# Changing a nanobody's interface with a HicB family protein

The target is a bacterial HicB family protein.

Target sequence: MLKYKGYSGYVIYDDEARIFHGEVAGLKAVITFQGTTVDEIEHAFKESIDDYLDWCKERGVDPEKAYSGRFSLRMPSDLYVKIAAQAAQNGMSINSYIVNKLNTL

Starting nanobody, numbered sequentially along the chain: QVQLVESGGGLVQVGGSLRLSCVVSGSVGSIKMIGWYRQAPGKRREMVADITSTDTIIYAGSVKGRFTISRDNAKKTSYLQMNNVKPEDTGVYYCRLYSDDVYWGQGTQVTVSS

Structure prediction before any mutation:
């Protein structure tokens, strides 16, 4: 995951076009960039963020912030009780226990 | 005198495709951005897609994966490929150019019918 000025970007290889395609993560707007080498794609990412910030300034809008990693989760009460019990058995908060389990994906 | 002329609008079925073109004529300075905006009845004009002089592309989230912007610098033309259109895509589509000033086209109507 590329990082610059508080934004993150991910890259995939397009074998038909034989280029790297990139997209800025965690925004409502979709910002894309591309390059043919590792150095090019890294530079294109930083340039796309600077372009986005200039684009916001020209249009008089505030830049979007990337995802904070905070969200609301609804679950069945049976599952909540089970998770709470497992977290307690492991000396963890419920949040830490859930995050630990998701990191095994 | 800078002029932006849009074409390619019309009636399209839900799920269908259209390609819009914007031809820039006249003496324009260095183009910094060229893009597409749209306005539905009773709504504010909203950005759909923009492309910068360094080929950064910005899309509204509402058109993610469905619309593609491109340009041909030799022809001074911007294109908006609209795929898998939805009723909410209905509106007047305007070409916008930012260079030494901001220029707008007169718009082309896109109507999505079910």
């Amino acid at each position: 995951m590329l990082k610059y000025k508080g934004y993150s970007g991910y890259v995939i290889y397009d074998d038909e076009a034989r280029i790297f395609h990139g997209e800025v993560a965690g925004l409502k707007a979709v910002i894309t960039f591309q390059g043919t080498t590792v150095d090019e794609i890294e530079h294109a990412f930083k340039e796309s963020i600077d372009d986005y910030l200039d684009w916001c300034k020209e249009r008089g809008v505030d830049p979007e912030k990337a995802y904070s990693g905070r969200f609301s989760l609804r679950m069945p009460s049976d599952l909540y009780v089970k998770i709470a019990a497992q977290a307690a058995q492991n000396g963890m908060s419920i949040n830490s226990y859930i995050v630990n389990k998701l990191n095994t994906l | 005198q800078v002029q932006l002329v849009e074409s390619g609008g019309g009636l399209v079925q839900v799920g269908g495709s259209l390609r819009l073109s914007c031809v820039v004529s006249g003496s324009v300075g260095s183009i910094k951005m060229i893009g597409w905006y749209r306005q539905a009845p009773g709504k504010r004009r909203e950005m759909v897609a923009d492309i910068t002089s360094t080929d950064t592309i910005i899309y509204a989230g509402s058109v993610k994966g469905r619309f593609t912007i491109s340009r041909d610098n030799a022809k001074k033309t911007s294109y908006l490929q609209m795929n898998n259109v939805k009723p909410e895509d209905t509106g007047v589509y305007y070409c916008r150019l930012y260079s030494d000033d901001v220029y707008w086209g007169q718009g082309t109507q896109v109507t999505v019918s079910s």

All structures here were computed, and the binding outcomes come from those predictions rather than from measurements.

## Candidate 1: Arg96Leu

Arg96Leu made the nanobody a much poorer predicted binder. In the starting design, the first reference, this CDR3 arginine formed a salt bridge with Glu58 on a target helix. Leucine is shorter and uncharged, so it cannot pair with that carboxylate. The complex could no longer be modelled reliably, which suggested that the salt bridge helped anchor it.

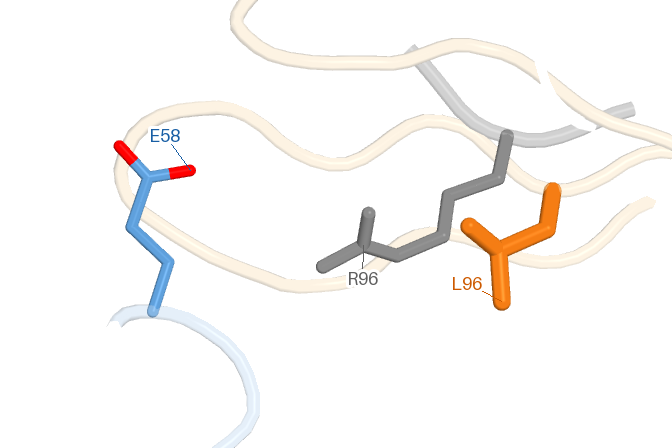
Arg96Leu beside target Glu58, with the old side chain in gray, the new one in orange and target residues in blue. The close-ups each come from a single predicted structure, whose polar contacts are dashed; the text goes by what most predictions agree on, which may be fewer bonds.

## Candidate 2: Thr52Ser and Thr56Ile

With Thr52Ser and Thr56Ile, the design came out far behind in the prediction. Both CDR2 threonines had touched and hydrogen-bonded to target Asp51, and Thr56 had also rested against target Ser48. Serine keeps a hydroxyl but drops a methyl, while isoleucine has no hydroxyl to offer the aspartate. No dependable binding arrangement emerged, and the loss could not be assigned to either change.

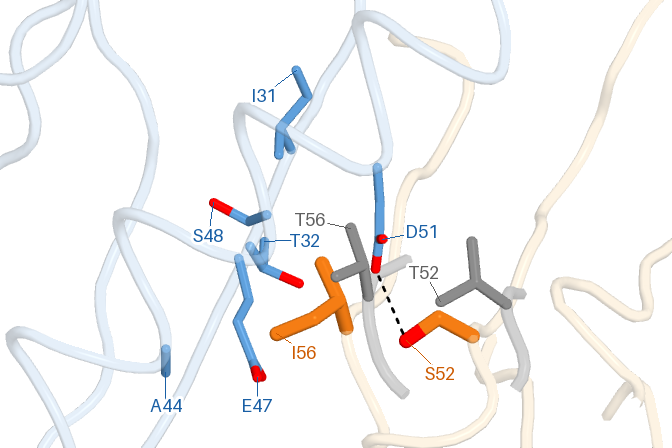
Thr52Ser and Thr56Ile, shown with target Ile31, Thr32, Ala44, Glu47, Ser48 and Asp51.

## Candidate 3: Thr56Val and Tyr98Arg

Combining Thr56Val with Tyr98Arg was predicted to weaken binding sharply, and the reference stayed. Valine nearly matches threonine in shape but cannot make its hydrogen bond to target Asp51. In CDR3, arginine replaced a ring that had leaned on target Glu58. The nanobody's placement became too uncertain to read new contacts, and this pair alone could not show which change was responsible.

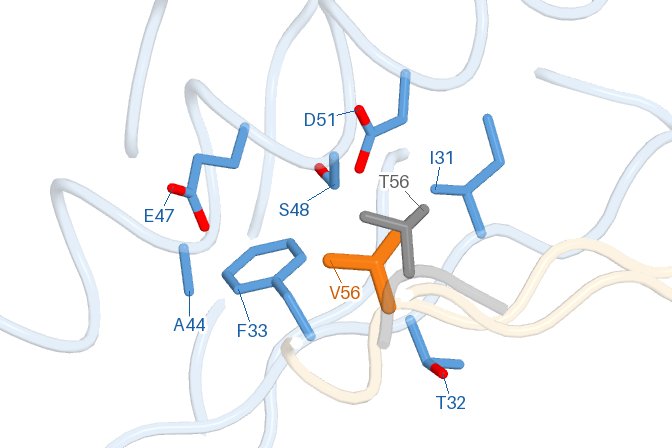
Thr56Val among target residues including Thr32, Glu47, Ser48 and Asp51.

## Candidate 4: Tyr98Arg

On its own, Tyr98Arg gave a better predicted binder and became the reference. The arginine kept tyrosine's contact with target Glu58 and added a salt bridge to target Asp54. A long, positive side chain suits these acidic neighbours on the helix, and that apparently outweighed framework Tyr37 losing its hydrogen bond and packing with target Arg59. The result also pointed to Thr56Val as the problem in candidate 3.

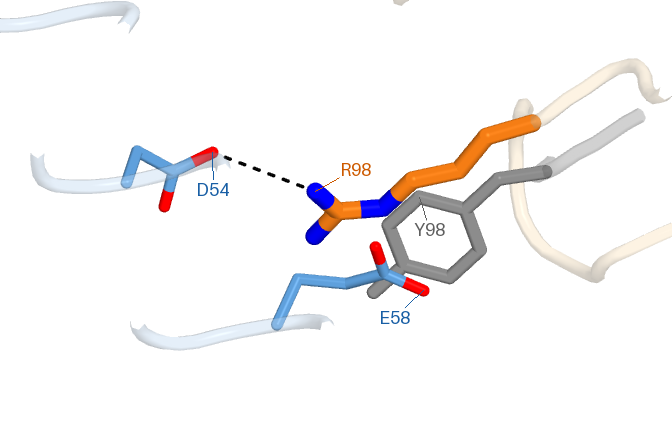
Tyr98Arg next to target Asp54 and Glu58.

## Candidate 5: Ile58Trp and Tyr59Arg

The design carrying Ile58Trp and Tyr59Arg was expected to be a far weaker binder. In CDR2, Ile58 had nestled against target Ile31, Tyr52 and Trp55, while Tyr59 lay against target Val30 and shared a backbone hydrogen bond with it. Tryptophan may have crowded the hydrophobic patch, or arginine may have been a poor neighbour for the valine. With no trustworthy model of the complex, neither explanation could be checked.

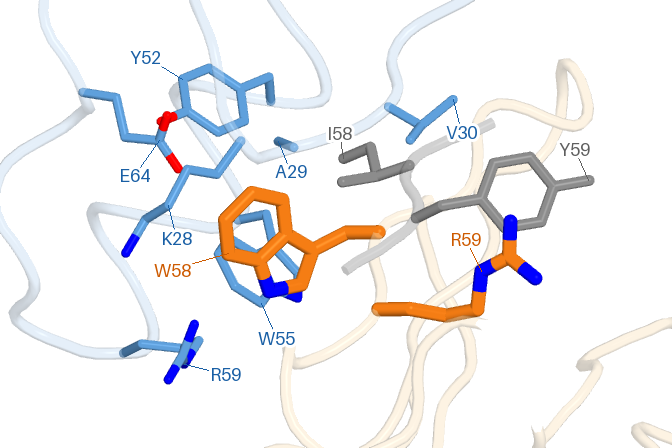
Ile58Trp and Tyr59Arg, with target residues including Val30, Tyr52 and Trp55.

## Candidate 6: Tyr59Ala

Tyr59Ala came out far ahead in the prediction and was carried forward. Alanine gave up the ring's contact with target Val30 but kept the backbone hydrogen bond to it. Elsewhere, binder Tyr37 regained its packing against target Arg59, and binder Ile58 lost touch with target Ile31. A small side chain may have let CDR2 sit more comfortably along the target strand, although the contacts alone did not explain so large a gain.

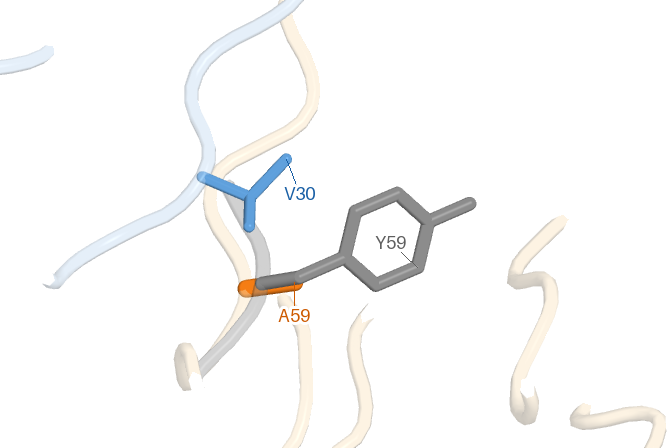
Tyr59Ala beside target Val30.

## Candidate 7: Ile57Leu

Ile57Leu was predicted to weaken binding, so it was dropped. Both residues made the same backbone hydrogen bond with target Thr32. Binder Ile58 recovered its contact with target Ile31, while binder Tyr37 slipped away from target Arg59. Isoleucine branches at its beta carbon and favours an extended backbone more than leucine does, which may matter where CDR2 pairs with a strand.

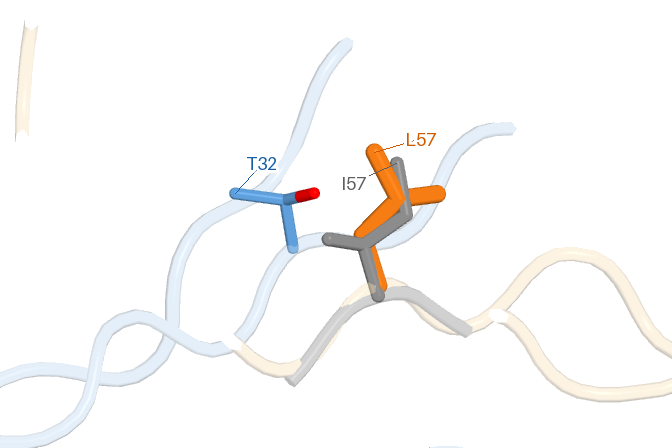
Ile57Leu beside target Thr32.

## Candidate 8: Thr52Lys and Arg98Gly

Together, Thr52Lys and Arg98Gly produced a much poorer predicted binder. Lys52 still touched target Asp51, now forming a salt bridge with it and a hydrogen bond to its backbone. Gly98, however, lost arginine's hold on target Asp54 and Glu58.

Binder Asp50 gained a salt bridge to target Arg59, binder Tyr37 traded packing for a hydrogen bond there, and binder Thr54 settled against target Asp51. These additions did not rescue the design. Losing Arg98 was a plausible cause, though the lysine may have contributed.

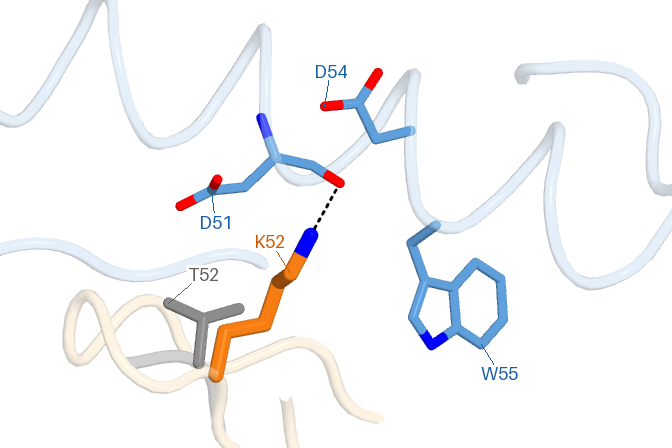
Thr52Lys with target Asp51, Asp54 and Trp55.

## Candidate 9: Thr54Asn and Arg96Tyr

Thr54Asn with Arg96Tyr came out behind in the prediction. In CDR2, Asn54 kept threonine's contact with target Glu47 and its hydrogen bond to target Asp51, and lay more snugly against the latter. Arg96 had bridged to target Glu58 while touching the similarly charged target Arg59. Tyrosine removed that repulsion and hydrogen-bonded to the arginine, but gave up the salt bridge.

Binder Arg98 switched its salt bridge from target Asp54 to Glu58, and binder Tyr37 and Asp50 gained polar contacts with target Arg59. Leaving target Asp54 unpaired may have been costly, but the two changes could not be separated.

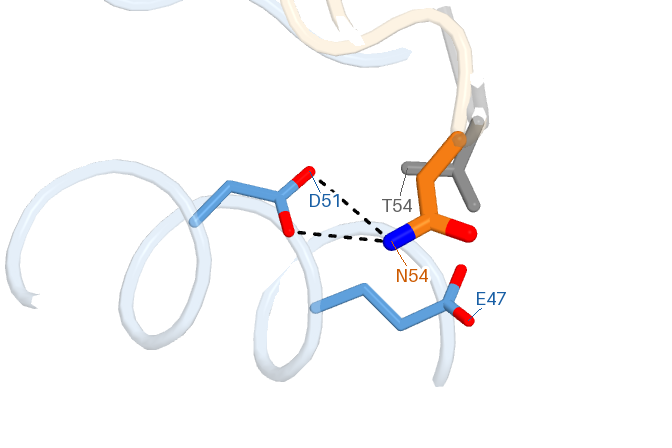
Thr54Asn near target Glu47 and Asp51.

## Candidate 10: Ile57Leu and Ile58Val

Pairing Ile57Leu with Ile58Val was predicted to weaken binding greatly. In the reference, binder Ile57 was hydrogen-bonded through its backbone to target Thr32, and binder Ile58 rested on target Trp55. The new complex was too uncertain to interpret. Leucine alone had cost less in candidate 7, suggesting that shortening residue 58 added to the damage, perhaps by loosening its fit against the tryptophan.

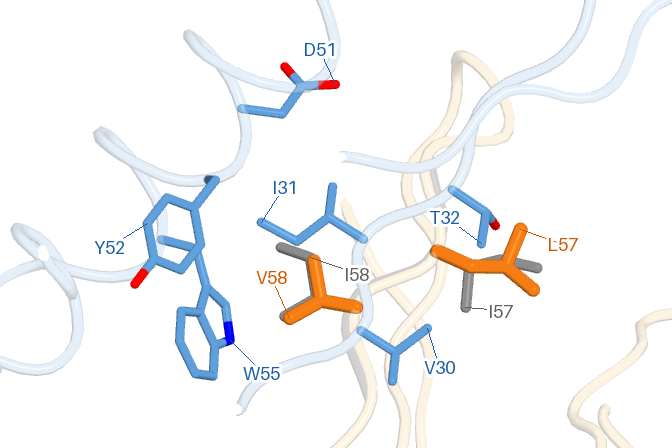
Ile57Leu and Ile58Val, with target Val30, Ile31, Thr32, Asp51, Tyr52 and Trp55.

## Candidate 11: Asp50Asn and Thr54Val

After Asp50Asn and Thr54Val, the nanobody was expected to be a much weaker binder. Its Asp50, in CDR2, had touched and hydrogen-bonded to target Trp55, while Thr54 had contacted target Glu47 and hydrogen-bonded to Asp51. Asparagine removes a charge, and valine puts a methyl in place of a hydroxyl beside acidic residues. Either could have hurt, and the prediction settled on no convincing complex.

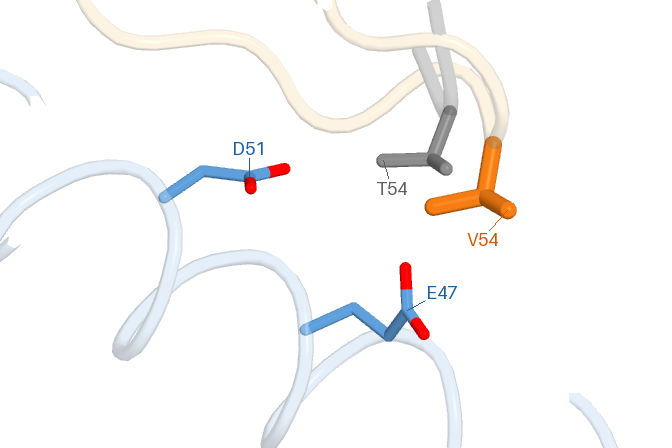
Thr54Val near target Glu47 and Asp51.

## Candidate 12: Ala59Ile

Ala59Ile fell far behind the reference in the prediction. The backbone hydrogen bond with target Val30 survived, and the larger side chain added no contact, so the contacts did not explain the drop. Alanine had now outperformed both tyrosine and isoleucine, which suggested a preference for little bulk here.

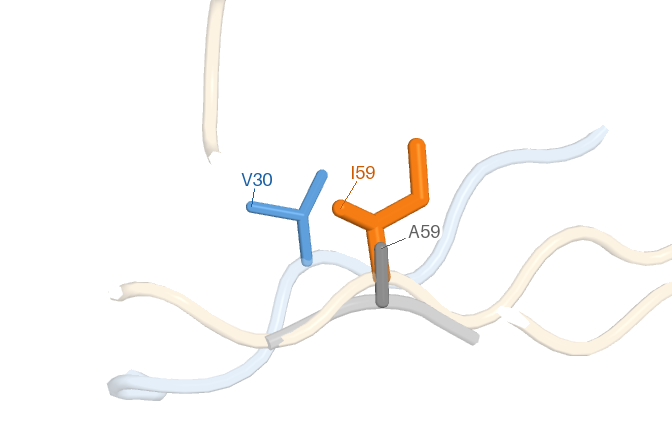
Ala59Ile beside target Val30.

## Candidate 13: Thr56Ile

Thr56Ile alone made a far poorer predicted binder. Isoleucine lay against target Glu47 and Ser48 but lost threonine's hydrogen bond and packing with Asp51. Binder Thr52 also let go of that aspartate, and binder Asp50 stopped packing against target Trp55.

New contacts from binder Thr54, Ile58 and Gly61 to target Glu47, Ile31 and Lys28, respectively, did not compensate. Alongside candidates 2 and 3, this suggested that the Thr56 hydroxyl helped seat CDR2 on the helix.

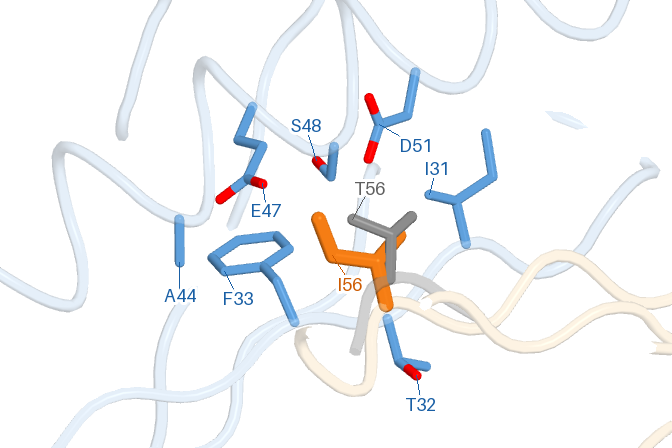
Thr56Ile among target residues including Ile31, Glu47, Ser48 and Asp51.

## Candidate 14: Val102Thr

The Val102Thr design was expected to be a weaker binder and was set aside. This CDR3 position only grazed target Glu58, whether it held valine or threonine. The added hydroxyl found no hydrogen bond to the target, and the contacts offered no clear reason for the loss.

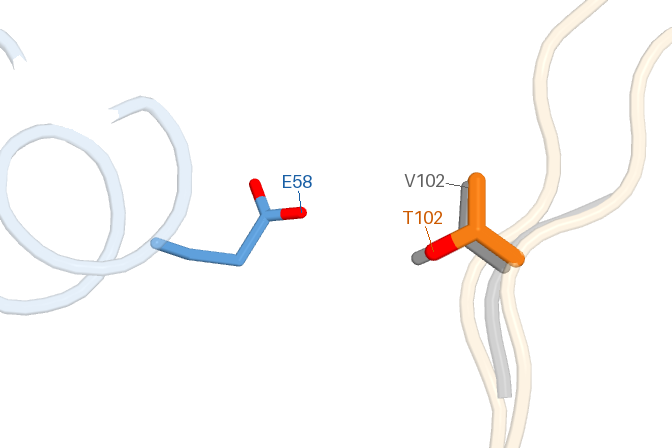
Val102Thr near target Glu58.

## Candidate 15: Asp50His and Thr54Asn

Asp50His and Thr54Asn left predicted binding about the same, and the reference was retained. His50 stayed against target Trp55 but lost aspartate's hydrogen bond. Asn54 kept threonine's interactions and added packing with target Asp51, while binder Tyr37 gained a hydrogen bond to target Arg59. The bond to Trp55 thus seemed dispensable in this setting, though gains and losses may have cancelled.

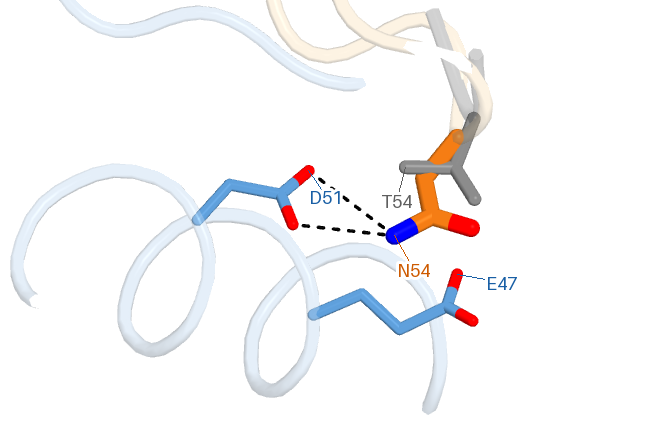
Thr54Asn alongside target Glu47 and Asp51.

## Candidate 16: Thr54Ser and Ile57Val

Thr54Ser with Ile57Val was predicted to strengthen binding, and this design became the reference. Ser54 only brushed target Glu47 and Asp51, giving up threonine's hydrogen bond to the aspartate. Val57 kept the backbone bond to target Thr32 and, unlike leucine, preserved beta branching. Smaller side chains may have eased the fit of CDR2, but no new contact explained the gain, and neither change could be credited alone.

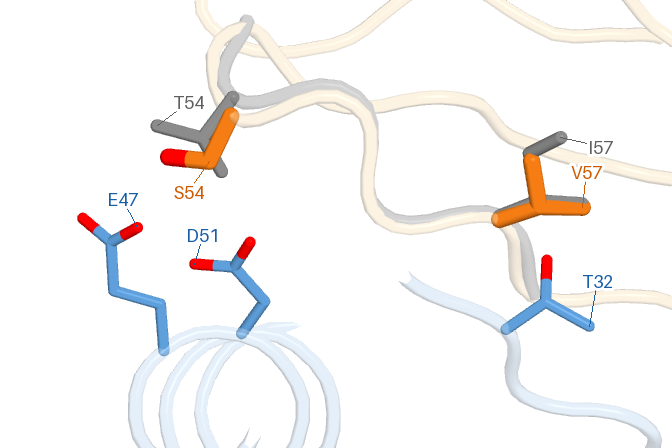
Thr54Ser and Ile57Val, with target Thr32, Glu47 and Asp51.

## Candidate 17: Arg96Lys

Arg96Lys yielded a poorer predicted binder and was not kept. Despite its positive charge, lysine made no lasting contact with the target, losing the salt bridge to Glu58 and the packing against Arg59. As in candidate 9, binder Arg98 moved its salt bridge from target Asp54 to Glu58. Binder Tyr37 also lost its packing against target Arg59. Arginine's longer reach and broad guanidinium group probably mattered as well as its charge.

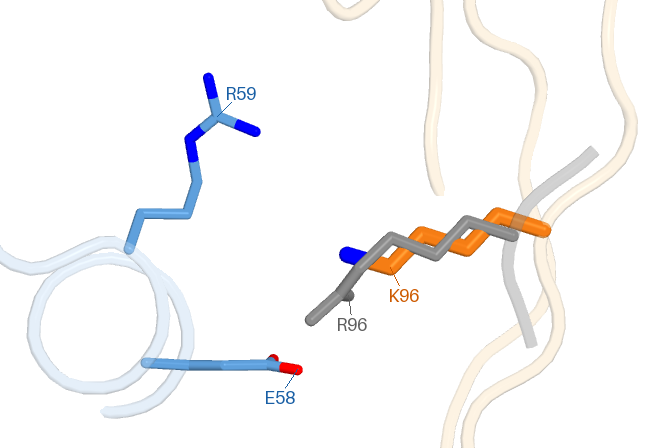
Arg96Lys near target Glu58 and Arg59.

## What the target wants from a binder

The best design was candidate 16, which carried Thr54Ser, Ile57Val, Tyr59Ala and Tyr98Arg. It was a far better predicted binder than the starting nanobody, and its interface was modelled with confidence.

Final sequence: QVQLVESGGGLVQVGGSLRLSCVVSGSVGSIKMIGWYRQAPGKRREMVADITSSDTVIAAGSVKGRFTISRDNAKKTSYLQMNNVKPEDTGVYYCRLRSDDVYWGQGTQVTVSS

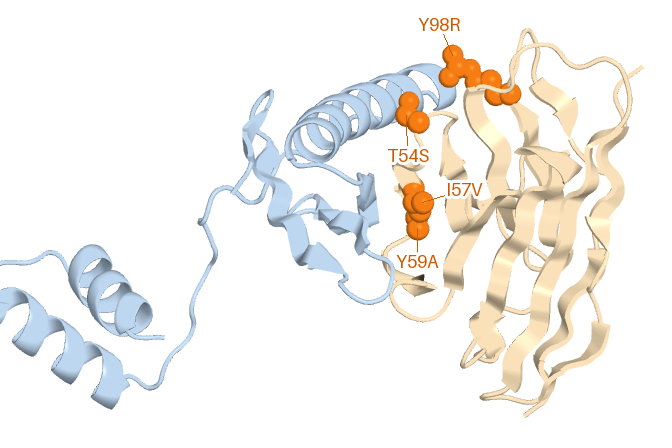
The final complex, with the target in pale blue, the binder in pale orange and side chains that differ from the start as orange spheres.

Along the target's acidic helix, the predictions favoured arginines at binder positions 96 and 98, paired with Glu58 and Asp54 respectively. They also favoured keeping binder Thr52 and Thr56 as hydrogen-bonding partners for target Asp51, with the clearest evidence at 56. Binder position 54 accommodated polar serine or asparagine within paired changes.

At the target strand, CDR2 bound through its backbone to Val30 and Thr32. The preferred side chains were a small alanine at binder position 59 and a beta-branched valine or isoleucine at 57.

Target Trp55 was covered by binder Met33, Met47, Asp50 and Ile58, and both designs that resized Ile58 fared badly in the prediction, though each carried another change. Binder Tyr37 held target Arg59, and binder Lys64 paired with target Glu23. Those two positions and the methionines were never varied.

The predictions argued against replacing binder Arg96, even with lysine, and against a hydrophobic residue at 56, leucine at 57, bulk at 59 or threonine at 102. Extra contacts alone were a poor guide, since several designs gained them and still came out behind.